Biochemist: What are the two sequences?

Structural biologist: The target is a soluble lytic murein transglycosylase-like protein from Burkholderiales: MNRISLIAFSGAIATAAAHAQPALNARPETVHTPNTCLLQAASYHGVNPLILRAIVYHESRDNPNLVLRNTNGTEDLGLAGLNTVHLAELARYGIRREQLLDGCVNMYVAAWHLRKQVSQYGNTWTAVGSYHSKTPVHRDRYAKQIYDVLLAWRAVP

The starting design is a 63-residue minibinder: MSDYFEYEESGSPGQMFFAVLMRMKAMIDSGELASMSPEEQAEVKADFERKTNELLRRIQAAQ

All structures and binding effects here are computed; none are measured.

Biochemist: Where does the binder sit?

Structural biologist: Two of its helices lie against a largely helical target surface, including Thr33 to Ser43, Pro49, Leu50, Arg53 and Trp153. This starting design is our first running best.

Biochemist: What happens with K25E and L56I?

Structural biologist: Predicted binding is much weaker. Binder Lys25, in the first helix, rests against target Pro49, while Leu56, in the second, only grazes target Arg53 and Asp62. The variant has no reliable pose, so the charge reversal and the new branching both remain suspects.

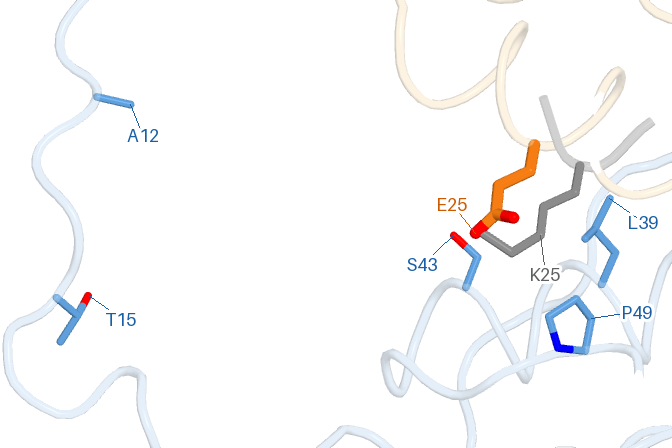
K25E near target Leu39, Ser43 and Pro49, with the old side chain gray, the new one orange and target residues blue. Dashes in these pictures mark polar contacts in a single prediction; the discussion ignores those that don't recur across predictions.

Biochemist: And K45R with I59S?

Structural biologist: That pair is expected to hurt. In the binder's second helix, Lys45 meets target Thr36 and Ile59 meets target Trp153. Arginine keeps the charge with a broader tip, and serine gives up hydrophobic surface. Either could matter, but the new contacts are uncertain.

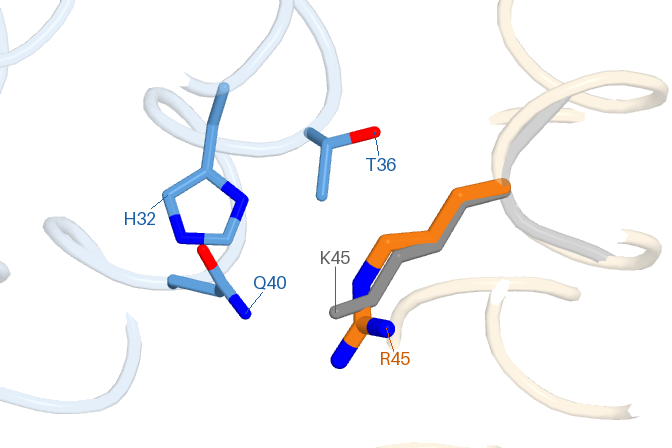
K45R, laid onto the earlier design's pose, near target His32, Thr36 and Gln40.

Biochemist: How about E49K and N53Y?

Structural biologist: They are predicted to be very damaging, with no dependable pose. Binder Glu49, in the second helix, hydrogen-bonds to target Thr33 and Thr36 and the backbone of Asn35 and Thr36. Lysine's charged tip cannot accept such bonds. Binder Asn53 only brushes target Asn35, though tyrosine's bulk may also contribute.

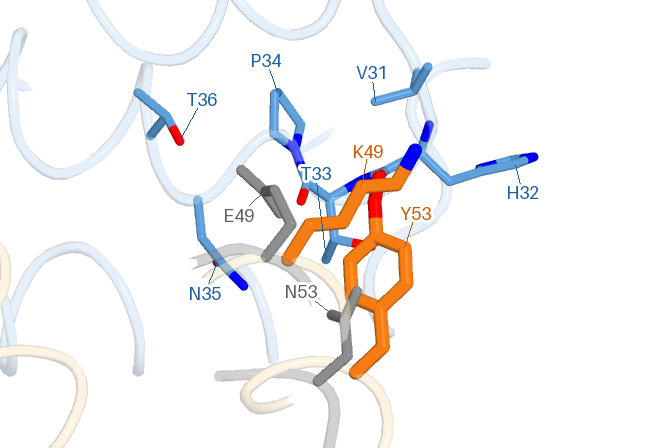
E49K and N53Y beside target residues Val31 to Thr36.

Biochemist: What does K45H do alone?

Structural biologist: The modelled interaction gets much weaker, and the binder's placement becomes uncertain. Histidine is shorter, stiffer and mostly uncharged, so I infer that lysine's flexible reach toward target Thr36, or its charge, matters.

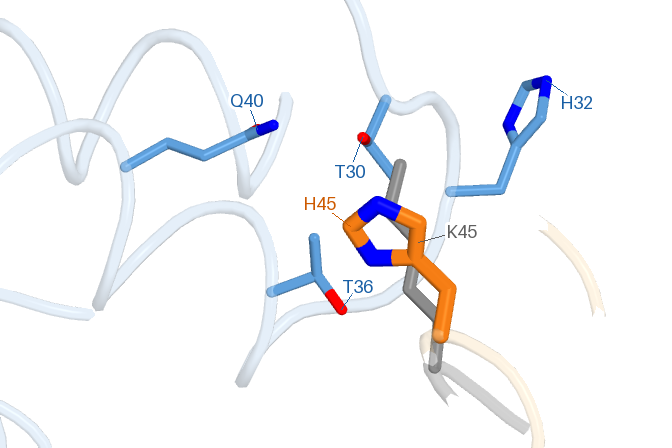
K45H near target His32, Thr36 and Gln40.

Biochemist: What about F18Y with N53I?

Structural biologist: The combination is predicted to be deleterious. Binder Phe18, in the first helix, touches target Leu50, Leu150, Trp153 and Arg154. Tyrosine adds a hydroxyl that may be hard to accommodate, while isoleucine removes a polar group near target Asn35. No clear pose emerges to suggest which matters.

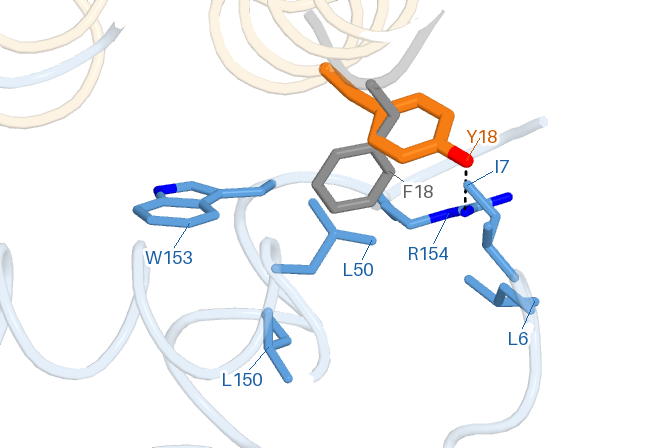
F18Y near target Leu50, Leu150, Trp153 and Arg154.

Biochemist: And L21V with E49D?

Structural biologist: Predicted binding is weaker, without a trustworthy pose. Both shorten a side chain. Binder Leu21, in the first helix, lies against target Arg53, which valine may not reach. Aspartate keeps Glu49's charge but may fall short of its hydrogen-bond partners.

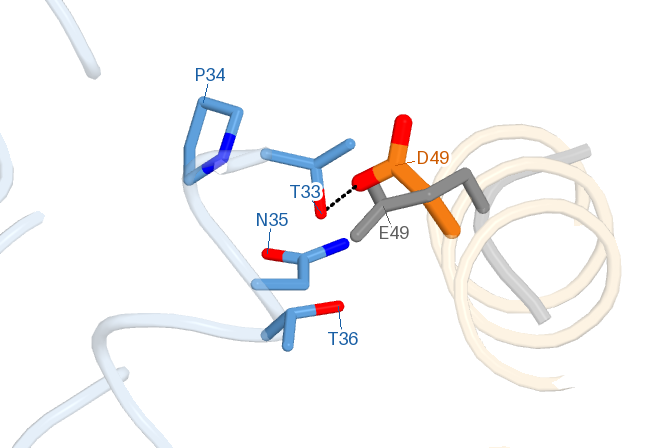
E49D beside target Thr33, Pro34, Asn35 and Thr36.

Biochemist: How do K45L and E49P fare?

Structural biologist: They are expected to hurt badly, and the pose is unresolved. Both binder residues facing target Thr36 lose their charge. Proline also cannot make glutamate's side-chain hydrogen bonds and may distort the helix.

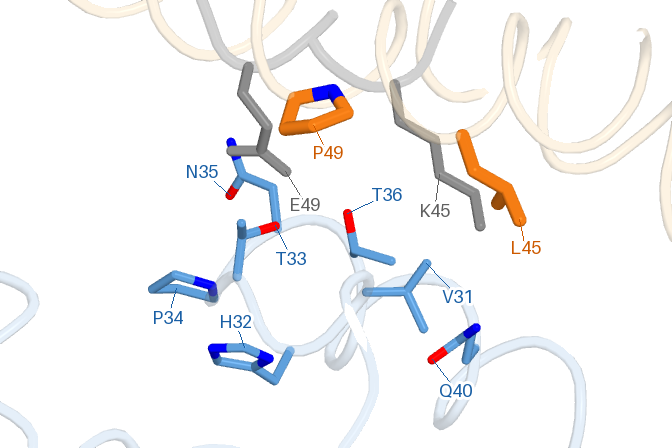
E49P and K45L near target Thr33, Asn35, Thr36 and Gln40.

Biochemist: What comes of S12R and L21E?

Structural biologist: The modelled interaction gets far weaker, with no settled pose. Binder Ser12, in a loop, hydrogen-bonds to the backbone of target Val156, where arginine may be too large. Glutamate at binder position 21 might seem a partner for target Arg53, but it sacrifices leucine's hydrophobic packing.

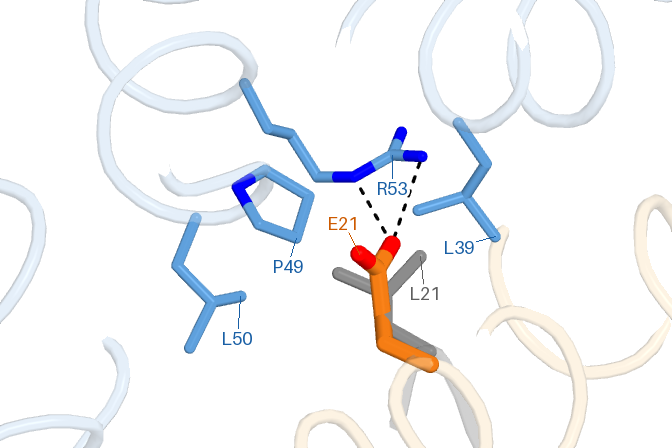
L21E near target Leu39, Pro49, Leu50 and Arg53.

Biochemist: And M24V with T52S?

Structural biologist: These are predicted to be strongly deleterious. Binder Met24, in the first helix, leans on target Leu39, and Thr52, in the second, hydrogen-bonds to target Asn35. Valine has less reach, and serine keeps the hydroxyl but loses a methyl. Looser packing is plausible, though the variant cannot be placed reliably.

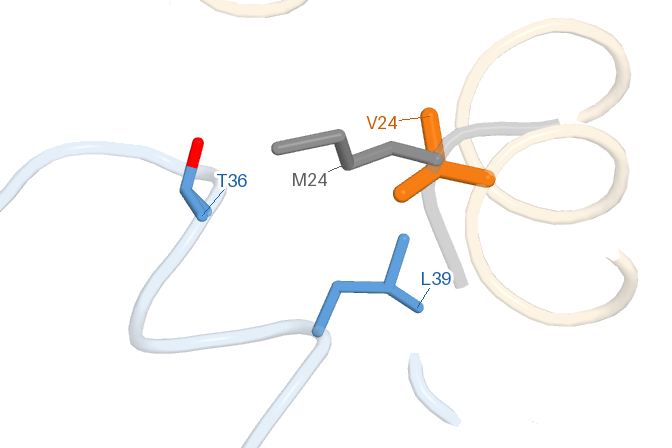
M24V near target Thr36 and Leu39.

Biochemist: What about L21A by itself?

Structural biologist: Predicted binding is far weaker, and the pose is uncertain. Alanine removes most of the side chain that meets target Arg53. Together with the valine and glutamate variants, this suggests that binder position 21 needs a sizeable hydrophobic group.

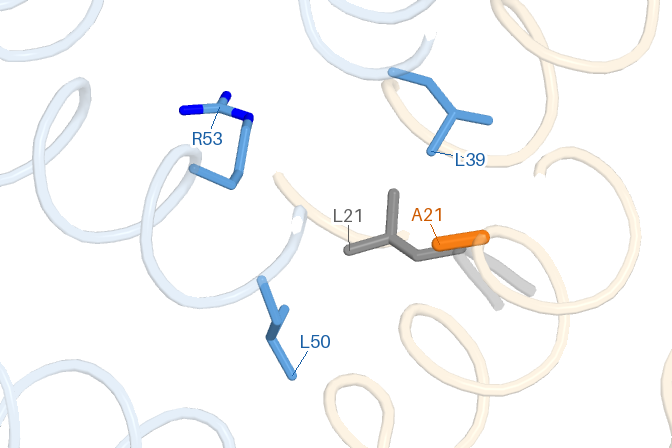
L21A near target Leu39, Leu50 and Arg53.

Biochemist: How do D29K and E49Q turn out?

Structural biologist: They are predicted to be highly damaging, with no convincing pose. Binder Asp29, in the first helix, hydrogen-bonds to target Ser43, and lysine reverses its charge. Glutamine keeps Glu49's length but swaps an acceptor oxygen for a donor group. Either polar contact could suffer.

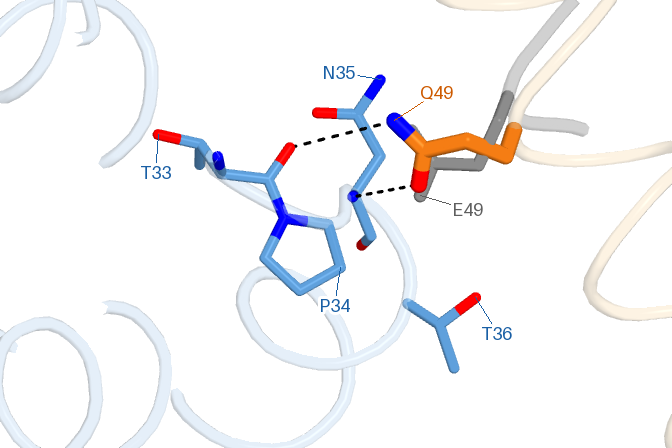
E49Q beside target Thr33, Pro34, Asn35 and Thr36.

Biochemist: And Q63R?

Structural biologist: It is expected to hurt. Gln63, the binder's last residue, only skims target Tyr57, Ala152, Trp153 and Val156. Those light contacts do not explain the result, and arginine's position is uncertain.

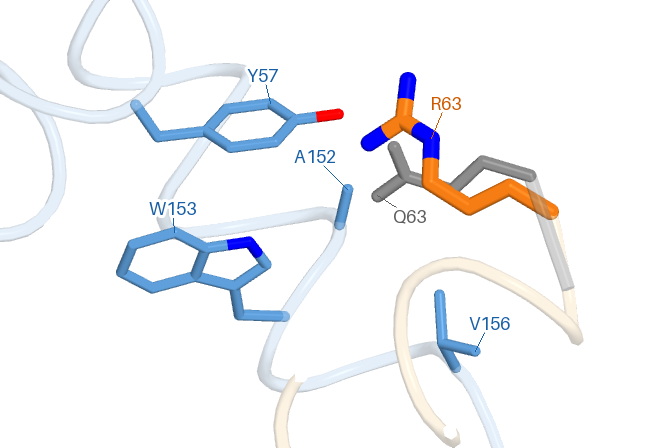
Q63R near target Tyr57, Ala152, Trp153 and Val156.

Biochemist: What about P13K with L56M?

Structural biologist: The modelled interaction gets much weaker, with no firm pose. Binder Pro13, at the beginning of the first helix, touches target Pro157, and lysine may loosen that turn. Methionine is a milder swap near target Arg53, but its effect cannot be separated. The starting design remains the running best.

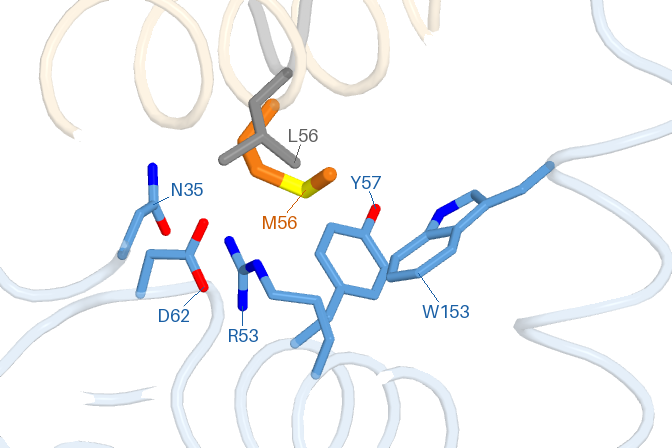
L56M, laid onto the earlier design's pose, near target Arg53, Tyr57 and Asp62.

Biochemist: What does F18A do?

Structural biologist: It is predicted to be advantageous and becomes the running best. Binder Ala18 keeps the contact with target Leu50 but gives up Leu150, Trp153 and Arg154, and binder Phe17 also leaves Trp153. Meanwhile, binder Met22 gains packing against target Pro49, Lys25 against Leu39, and Thr52 against Asn35. Perhaps removing the ring lets the helices settle better. A residue with many contacts is not necessarily a good fit.

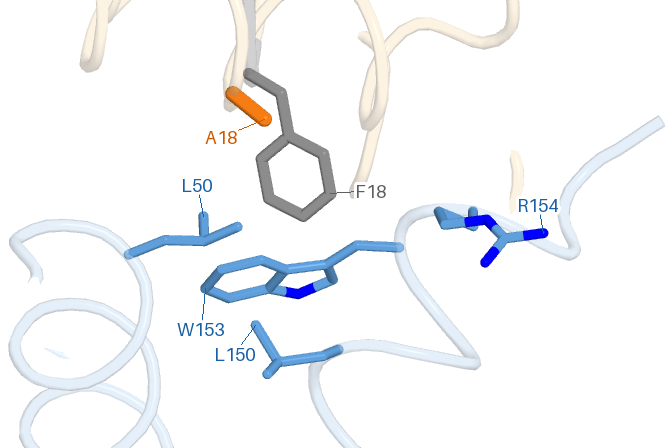
F18A near target Leu50, Leu150, Trp153 and Arg154.

Biochemist: From there, what about A18E with A62L?

Structural biologist: Predicted binding is much weaker, so neither is kept. Binder Glu18 retains target Leu50 and forms a salt bridge with Arg154. Binder Leu62, in the second helix, reaches target Val156, where alanine had no steady contact. Binder Phe17 regains target Trp153, while Thr52 loses its packing on Asn35. The added contacts do not explain the decline, though renewed bulk at position 18 or a charge beside target Leu50 might.

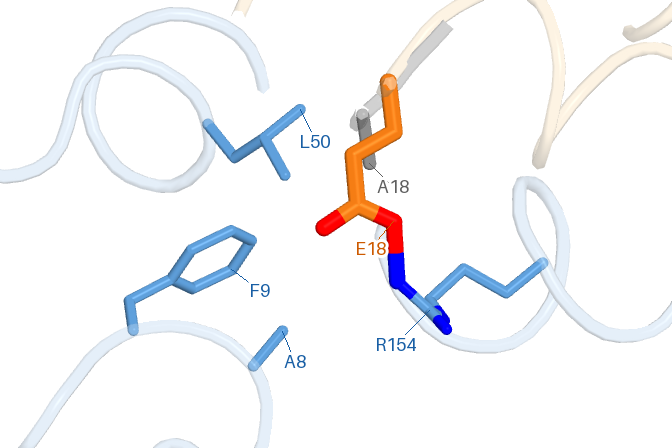
A18E near target Leu50 and Arg154.

Biochemist: And D29E with E49D?

Structural biologist: The pair is predicted to be severely deleterious, leaving no reliable pose. Both charges survive, but the binder's acid facing target Ser43 lengthens and the one facing Thr33 and Thr36 shortens. Hydrogen-bond geometry therefore seems to matter beyond charge.

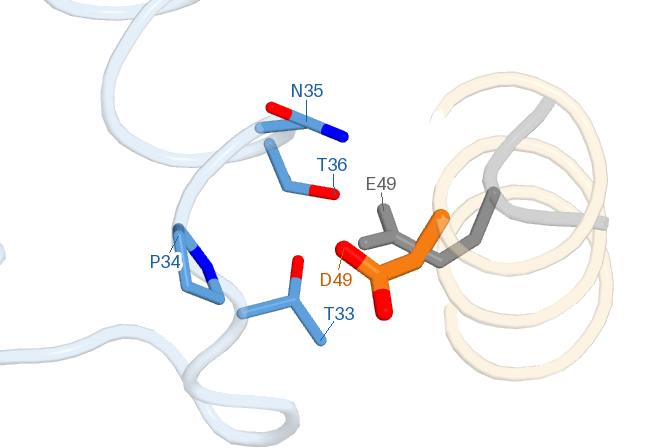
E49D next to target residues Thr33 to Thr36.

Biochemist: What happens with M22F and F48M?

Structural biologist: Predicted binding is much stronger, making this the running best. In the binder's first helix, Met22 touches target Pro49, whereas Phe22 covers Asn48, Pro49 and Leu50. In the second, Phe48 presses on target Asn35, Thr36 and Leu39, whereas Met48 only grazes the last two. Binder Leu21 gains target Pro49, and Lys25 trades Leu39 for Ala42 and Ser43. A flat ring plausibly suits the proline patch, and methionine may ease crowding, but neither change can be credited alone.

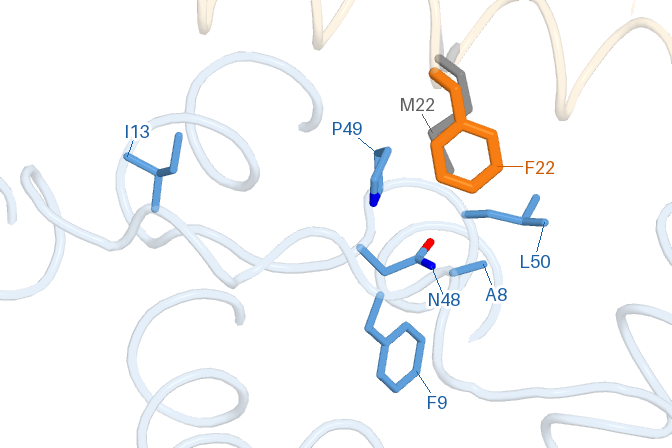
M22F near target Asn48, Pro49 and Leu50.

Biochemist: Which design is best overall?

Structural biologist: The one carrying F18A, M22F and F48M. Its interface is confidently modelled, and its predicted binding is far stronger than at the start. Its sequence is: MSDYFEYEESGSPGQMFAAVLFRMKAMIDSGELASMSPEEQAEVKADMERKTNELLRRIQAAQ

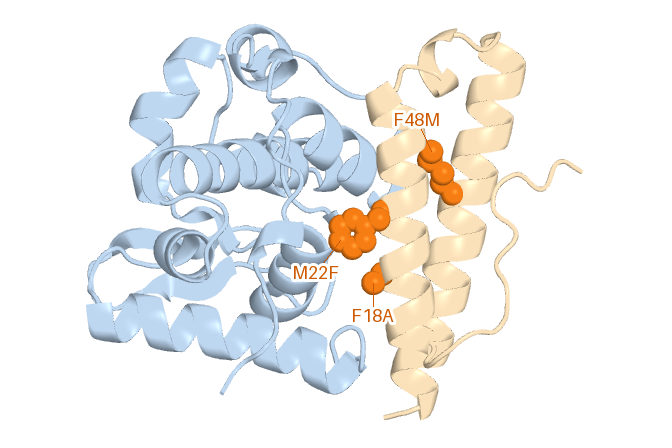
The final complex, with the target pale blue, the binder pale orange and side chains differing from the start as orange spheres.

Biochemist: What does this target want from a binder?

Structural biologist: The predictions favor hydrophobic coverage of target Leu39, Pro49 and Leu50 by the first helix. Binder Phe17, Leu21, Phe22, Met24 and Ile28 supply it, with a small alanine at 18, and Phe22 comes paired with a flexible methionine at 48. In the second helix, Leu56 meets target Arg53 and Ile59 meets Trp153.

They also favor keeping the polar contacts: binder Glu49 with target Asn35 and Thr36, Thr52 and Asn53 with Asn35, Lys45 with Thr36, and Asp29 with Ser43.

Single changes argue against alanine at binder position 21, histidine at 45, arginine at 63 and the original phenylalanine at 18. Replacing Glu49 also looks risky, since every such variant has weaker predicted binding, although each carries a second change.